Nanobody designs against a bacterial carboxymuconolactone decarboxylase-like protein

The target, a bacterial carboxymuconolactone decarboxylase-like domain-containing protein: MPFFPSLPDDAGVRHILTLNPAAGSALIELHSAVLRNDSQLTAKDKELIAAYVSGLNACQYCYGVHKETAKAYGVDESLIEALLADVETAPVDAKLKPILAYAKTLTLTPTKALQRHVEAIFAAGWTERDLHDAILTVCLFNFMNRLLEGHGVKGSSDLYAARGRALQDAGYAPLLSILRAAQARPAGAP

The starting binder, a 117-residue nanobody: QVQLQESGGGLVQPGGSLRLSCAASGFTVNDYLLRWYRQAPGEEREFVAFILRYSDTTNYADSVKGRFTISRDNGKNTLYLQMNSLKPEDTAVYFCVAQKIFRPPSWGQGTQVTVSS

Backbone model:
Amino acid sequence: MPFFPSLPDDAGVRHILTLNPAAGSALIELHSAVLRNDSQLTAKDKELIAAYVSGLNACQYCYGVHKETAKAYGVDESLIEALLADVETAPVDAKLKPILAYAKTLTLTPTKALQRHVEAIFAAGWTERDLHDAILTVCLFNFMNRLLEGHGVKGSSDLYAARGRALQDAGYAPLLSILRAAQARPAGAP
Amino acid sequence: QVQLQESGGGLVQPGGSLRLSCAASGFTVNDYLLRWYRQAPGEEREFVAFILRYSDTTNYADSVKGRFTISRDNGKNTLYLQMNSLKPEDTAVYFCVAQKIFRPPSWGQGTQVTVSS
């Protein structure tokens, strides 16, 4: 059950974001710019990172949604589970492994980020721009994990599956339209 | 309750082969993350092999790549480790490990493998 009396029992992220539509719109614009840009680090890769960070923080809503989104992009769901068990031994693509290990460090113990970790990512063939996008993805989902958990919004399996298909198919544009419409309403309007 | 029973350990000469088995009861192996670990005397437990439950994707410790093969048989509810070209440094107690996401791993009791030079 969500913590705010005004939130319905089946609240999703859009109900939270609509509480402050200007901030919600800015957050969703950031999602598009980071997660759905034209990058060597693909949308599939970023959704894997999103699901992994969300699992590390035990955010039920974000893990559920982004696991289903990653699945819609063709990620083996059991790979996400393997990464959560042990990133170092999980059977993940060798190029992605140093990014995922860095995502864990940035999520759990950010002050332990070291130059050698970054150099391993560059040695795997990622550019500075790729790594910056990876860091932004990690930060964004740490933000979103806390946002969802702070409102007590849990969602449901049906919501996660529907959102995952929608996010793969249409990205963040539909949610942004909802928030921009809410942002444009005069104070006190129905 | 999750129970794991390893078998197939023993004494073997360098260059020999062994096949370890891990029989599972109280769960279906296809529903769990499955791994092999080993522990040599006086050392910490060391990762050996990982297999994804949904695909055949695997990962191995560098020290065993090309020599060891992890597999499972869902019909027999059993995890395997085929160990070829064994070396004295492979001497250890071998453990199978099953884990459901967000829960602690379940460990077998282990089976001794000794490669005598």

The site on the target comprised a helical stretch from Glu77 to Ala85, nearby Gly55, Ala58 and Tyr63, and flanking residues including Asp76, Asp86, Thr89, Ala90 and Pro91. It offered acidic side chains alongside small and nonpolar ones. All structures and outcomes here were computed, and no affinity was measured.

Numbering runs sequentially along each chain and follows no antibody scheme. Every swap was made in the binder, on the best design so far, called the incumbent.

1. L52N/Y54L changed two CDR2 residues: Leu52, which packed against the target's Leu79 and Pro91, and Tyr54, which rested on its Ser78. By the model, this design was far less likely to bind than the start. No reliable pose emerged. A polar amide may have suited the nonpolar Leu79 and Pro91 poorly, though the two swaps could not be separated.

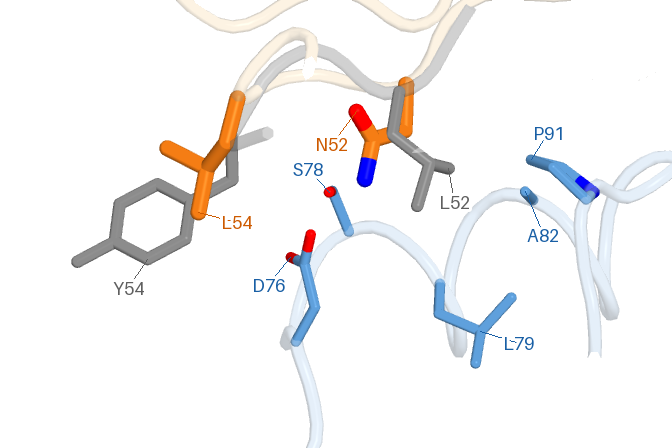
L52N/Y54L laid onto the incumbent's pose near target Asp76, Ser78, Leu79 and Pro91, with old side chains gray, new ones orange and target residues blue. Throughout, dashed lines are the polar contacts of just the one model drawn; some don't hold up in repeat predictions, and the text doesn't count them.

2. S55Y replaced a CDR2 serine that hydrogen-bonded to the target's Asp76. The model judged binding less likely. Tyr55 packed on Asp76 and bonded to it through the backbone, and binder residues 52 and 54 also reached Asp76, but the binder's Phe102 lost target Leu84. In this setting, the gains apparently did not repay the loss of the serine's bond and that nonpolar contact.

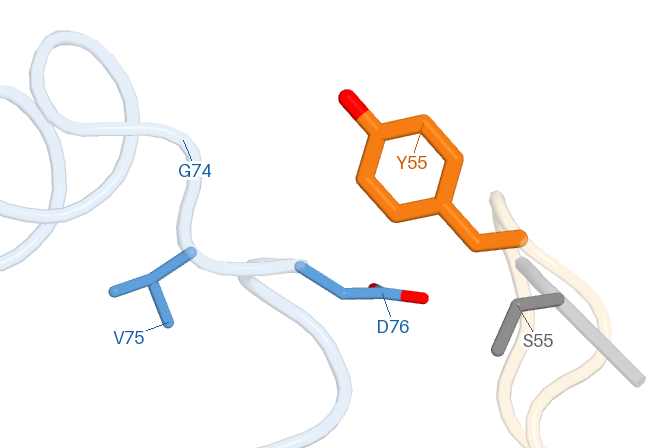
S55Y beside target Gly74, Val75 and Asp76.

3. Q99Y altered a CDR3 glutamine that only grazed the target's Ala85. Predicted chances of binding fell sharply, and the complex could not be placed with confidence. So faint a contact did not explain the result; perhaps the ring crowded the interface or disturbed the loop.

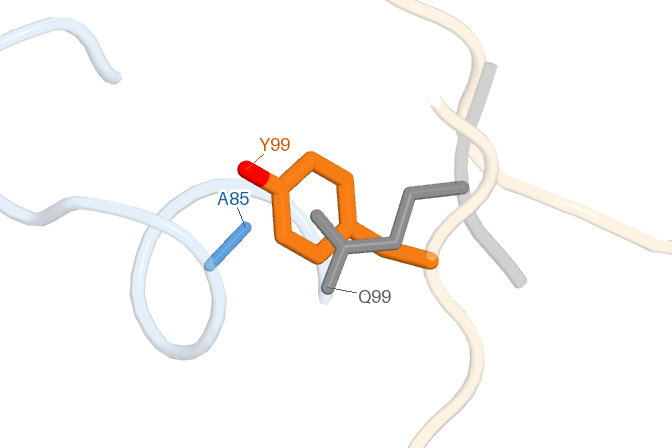
Q99Y beside target Ala85.

4. R53V exchanged the CDR2 arginine that packed on the target's Ser78 and formed a salt bridge with its Glu81. This design was much less likely to bind, by the model, and had no dependable pose. Valine has neither the charge nor the reach to pair with a glutamate, which probably accounted for the drop.

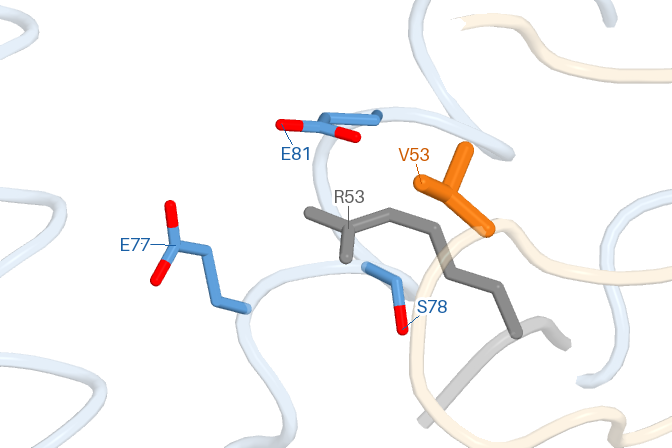
R53V with target Glu77, Ser78 and Glu81.

5. I101H/F102N changed the CDR3 pair in which Ile101 lay against the target's Glu81 and Leu84, and Phe102 against its Gly55, Tyr63 and Leu84. The model rated binding far less likely and settled on no clear arrangement. Two polar side chains were probably a poor cover for this largely nonpolar patch.

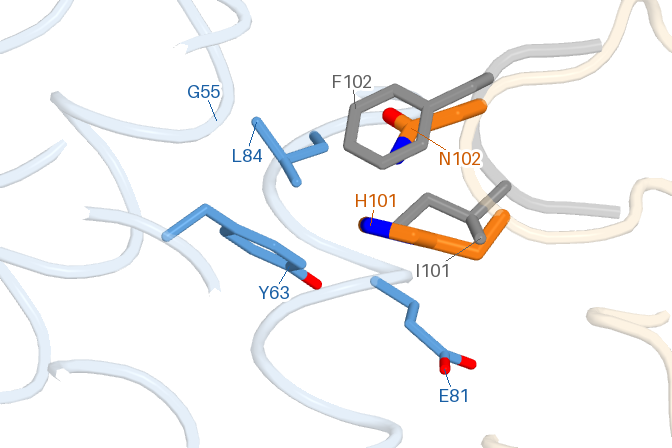
I101H/F102N laid onto the incumbent's pose, with target Gly55, Tyr63, Glu81 and Leu84.

6. L52F put an aromatic ring in place of the leucine touching the target's Leu79 and Pro91. Binding became much less likely in the prediction, with no trustworthy pose. Since the side chain stayed hydrophobic, size or shape was the likelier problem.

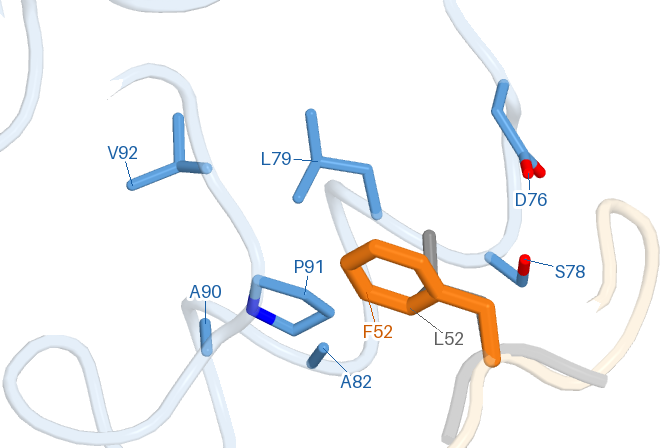
L52F laid onto the incumbent's pose, among target Ser78, Leu79, Ala82 and Pro91.

7. Y54K/T57L replaced the CDR2 residues resting on the target's Ser78 and Pro91, respectively. By the model, the design was about as likely to bind as the incumbent, which stayed. Lys54 packed on Glu77 and Ser78 and made a backbone hydrogen bond to Ser78, while the binder's Arg53 added a salt bridge to Glu77. Leu57 only brushed Pro91, so gains and losses may have cancelled.

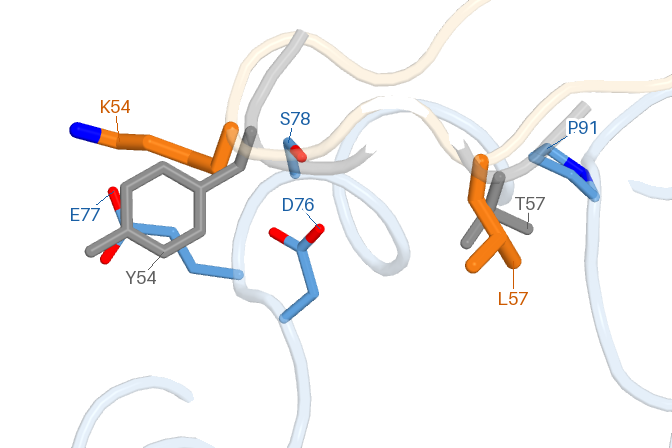
Y54K/T57L with target Asp76, Glu77, Ser78 and Pro91.

8. R35G/I101E changed Arg35 in CDR1, which lightly touched the target's Ala85 and Asp86, and Ile101, which packed on its Glu81 and Leu84. The modelled likelihood of binding dropped steeply, and no convincing complex formed. Glu101 could have been repelled by Glu81, and removing the arginine may have added to the cost.

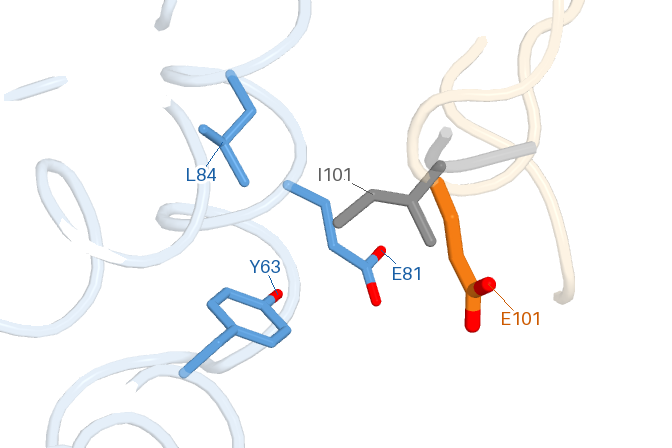
I101E laid onto the incumbent's pose, facing target Tyr63, Glu81 and Leu84.

9. L33F/R53K swapped the CDR1 leucine lying on the target's Glu81 and Ala82, together with the arginine bridging to Glu81. The model found this design far less likely to bind and left its pose uncertain. Lysine kept the charge, so either the arginine's geometry mattered or the new ring fitted badly in this context.

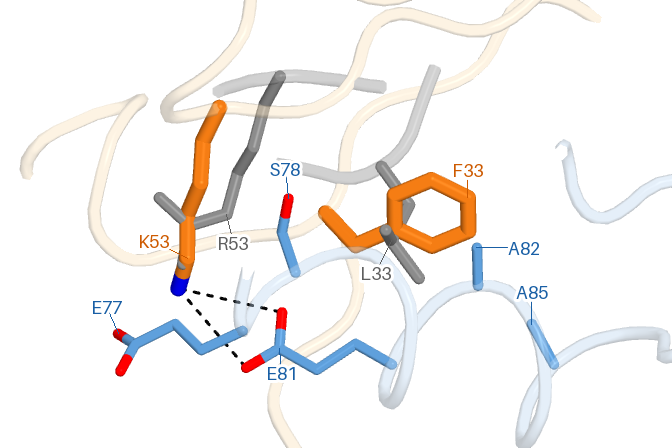
L33F/R53K with target Glu77, Ser78, Glu81, Ala82 and Ala85.

10. F50H/Y54S replaced Phe50 in CDR2, which covered the target's Ala82, Thr89, Ala90 and Pro91, and Tyr54, which lay on its Ser78. Binding was predicted to be much less likely, and no firm pose was found. Histidine may have been too polar for that surface, although a contribution from the serine could not be excluded.

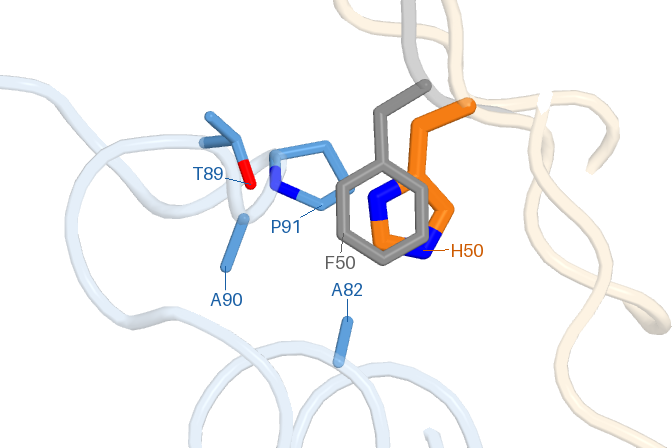
F50H with target Ala82, Thr89, Ala90 and Pro91.

11. S55R/I101L exchanged the serine bonded to the target's Asp76 and the isoleucine against its Glu81 and Leu84. This design was far less likely to bind, by the model, and lacked a reliable pose. Arginine near an aspartate and leucine for isoleucine both looked chemically reasonable, and the contacts did not reveal which was at fault.

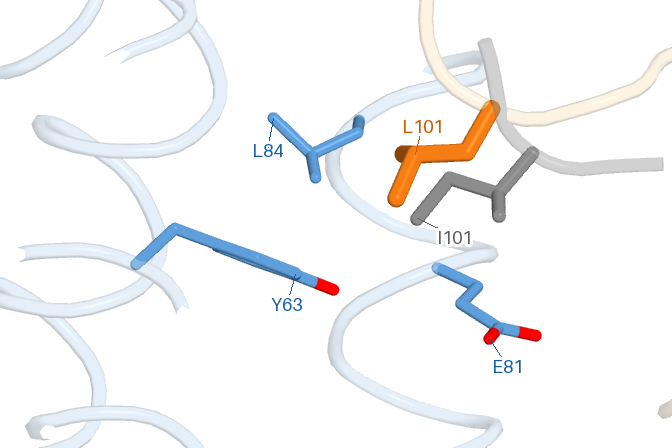
I101L with target Tyr63, Glu81 and Leu84.

12. L52G/F102S shortened the leucine on the target's Leu79 and Pro91 and the phenylalanine on its Gly55, Tyr63 and Leu84. The model put the chance of binding far lower and gave no credible complex. Hydrophobic packing was presumably lost in two separate places at once.

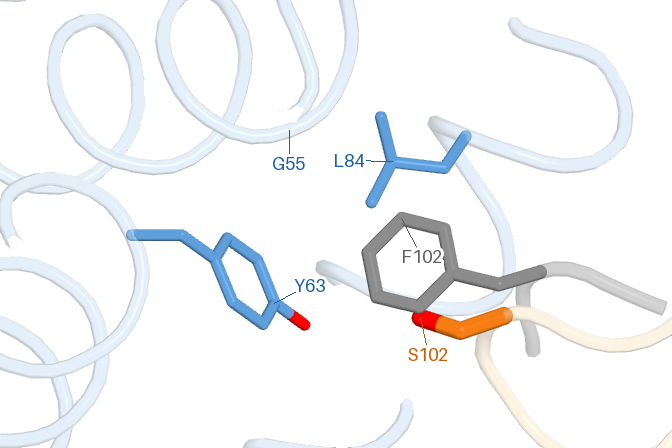
F102S laid onto the incumbent's pose, near target Gly55, Tyr63 and Leu84.

13. N59G removed the CDR2 side chain that hydrogen-bonded to the backbone of the target's Thr89 and packed on its Pro91. Binding again came out much less likely in the model, without a settled pose. With its neighbors as they then were, the binder seemed to depend on Asn59 to hold this edge of the site.

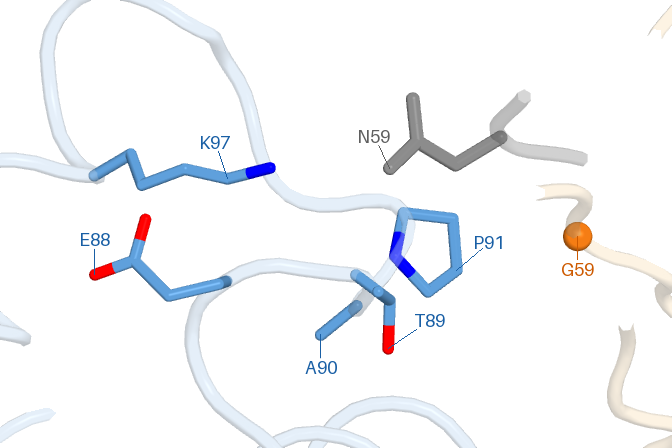
N59G with target Glu88, Thr89, Ala90 and Pro91.

14. Y54F took the hydroxyl off the tyrosine resting on the target's Ser78. By the model, the design was more likely to bind, and it became the incumbent. Phe54 packed on Asp76 and Glu77 as well as Ser78, suggesting that the plain ring could lie more closely along the start of the target helix.

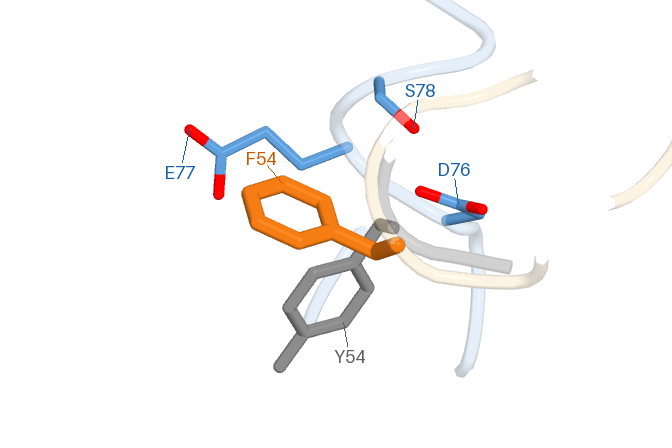
Y54F against target Asp76, Glu77 and Ser78.

15. L33Y/N59G, made with Phe54 in place, changed the leucine on the target's Glu81 and Ala82 and the asparagine holding its Thr89 and Pro91. The predicted likelihood of binding was essentially unchanged, and neither swap was kept. Tyr33 packed on Ala82 and Ala85, Gly59 made no steady contact, and the binder's Phe50 lost Ala82, Thr89 and Ala90. Meanwhile, binder Leu52, Ile101 and Phe102 gained target Ser78, Tyr63 and Ala58, respectively. Losing Asn59 was therefore tolerable here, perhaps because Tyr33, Phe54 or both supported a shifted fit.

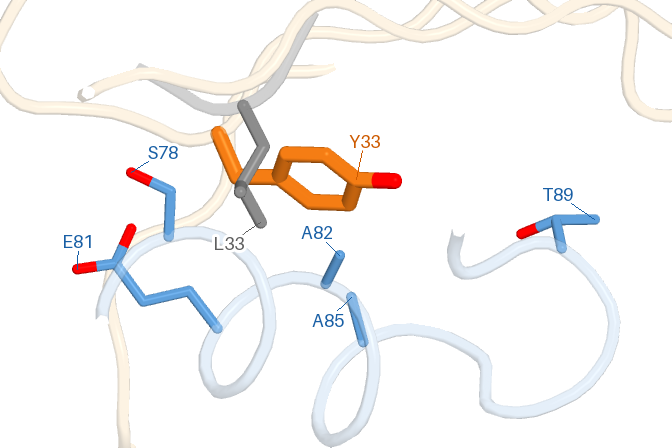
L33Y with target Ser78, Glu81, Ala82 and Ala85.

16. F50L/S55Y replaced the ring covering the target's Ala82, Thr89, Ala90 and Pro91, and the serine that now made both side-chain and backbone hydrogen bonds with its Asp76. The model considered this design more likely to bind, and both swaps were carried forward. Leu50 kept Thr89 and Pro91, and Tyr55 packed on Asp76. Binder Leu52, Thr57 and Ile101 gained contacts with target Ser78, Pro91 and Tyr63, while binder Leu33, Arg53 and Phe102 lost contacts with Glu81, Ser78 and Leu84. S55Y alone had hurt in design 2, so its effect may have depended on Phe54 or Leu50, or the smaller leucine may have outweighed it by letting the binder reseat.

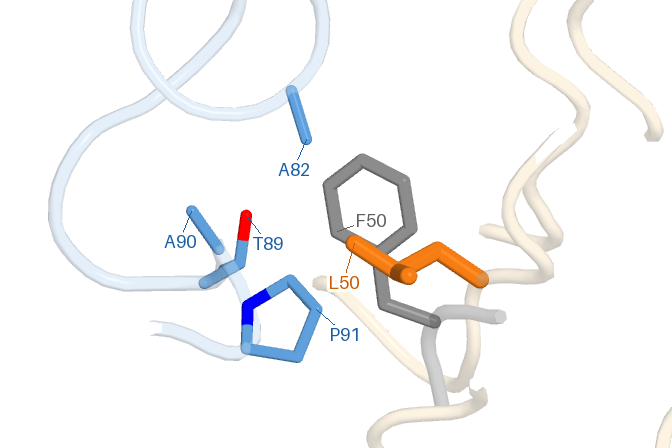
F50L with target Ala82, Thr89, Ala90 and Pro91.

17. F54N/Y55N exchanged two CDR2 rings, Phe54, then on the target's Glu77 and Ser78, and Tyr55, on its Asp76. Binding became more likely, by the model, and this design took over as incumbent. Asn54 hydrogen-bonded to Asp76, packed on Ser78 and made a backbone hydrogen bond to it, whereas Asn55 only skimmed those two residues. An amide plausibly suited this polar spot better than a ring, though the swaps were not tested separately.

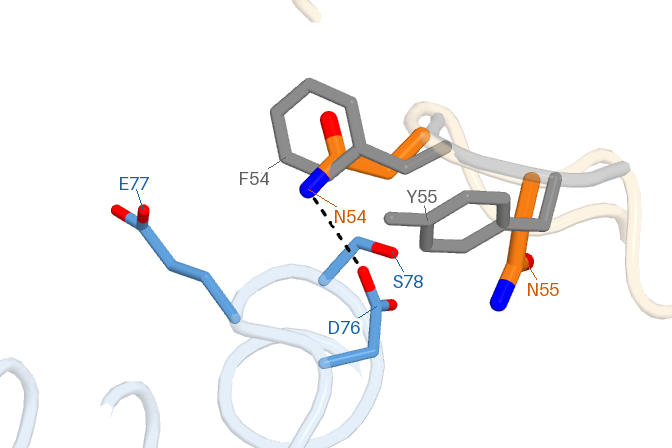
F54N/Y55N with target Asp76, Glu77 and Ser78.

Design 17 was the best overall. It differed from the start by F50L/Y54N/S55N, had a confidently predicted interface and was far more likely to bind, by the model.

The final sequence: QVQLQESGGGLVQPGGSLRLSCAASGFTVNDYLLRWYRQAPGEEREFVALILRNNDTTNYADSVKGRFTISRDNGKNTLYLQMNSLKPEDTAVYFCVAQKIFRPPSWGQGTQVTVSS

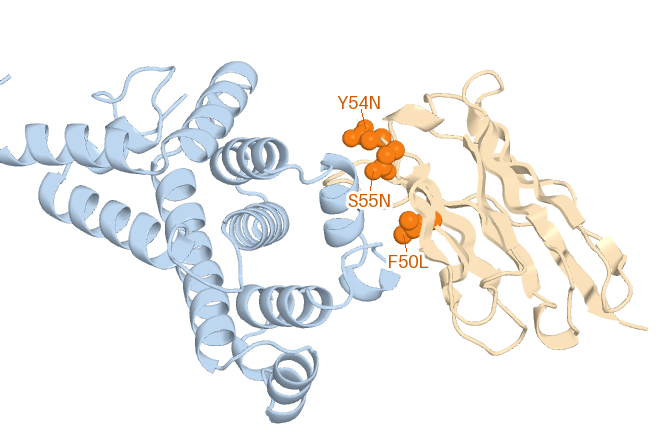
The whole final complex, with the target pale blue, the binder pale orange and side chains that differ from the start as orange spheres.

For this target, the predictions favored two areas of nonpolar packing with polar contacts alongside. In CDR3, Ile101 and Phe102 together covered the target's Gly55, Tyr63, Glu81 and Leu84, although both were only ever changed alongside another swap. In CDR2, Leu50 and Leu52 met the target's Pro91 and its surroundings, supported by binder Phe47 on Thr89, Thr57 on Pro91 and Leu33 on Ala82.

On the polar side, the model favored Arg53 pairing with the target's Glu77 and Glu81, Asn54 bonding to its Asp76 and Ser78, and Asn59 bonding to its Thr89 backbone, though that last bond was dispensable in one context. Binder positions 54 and 55 accepted the widest range of side chains, depending on their neighbors. The predictions argued against bulky rings at 52 and 99, a short uncharged residue at 53 and, less certainly, polar replacements at 50, 52, 101 and 102.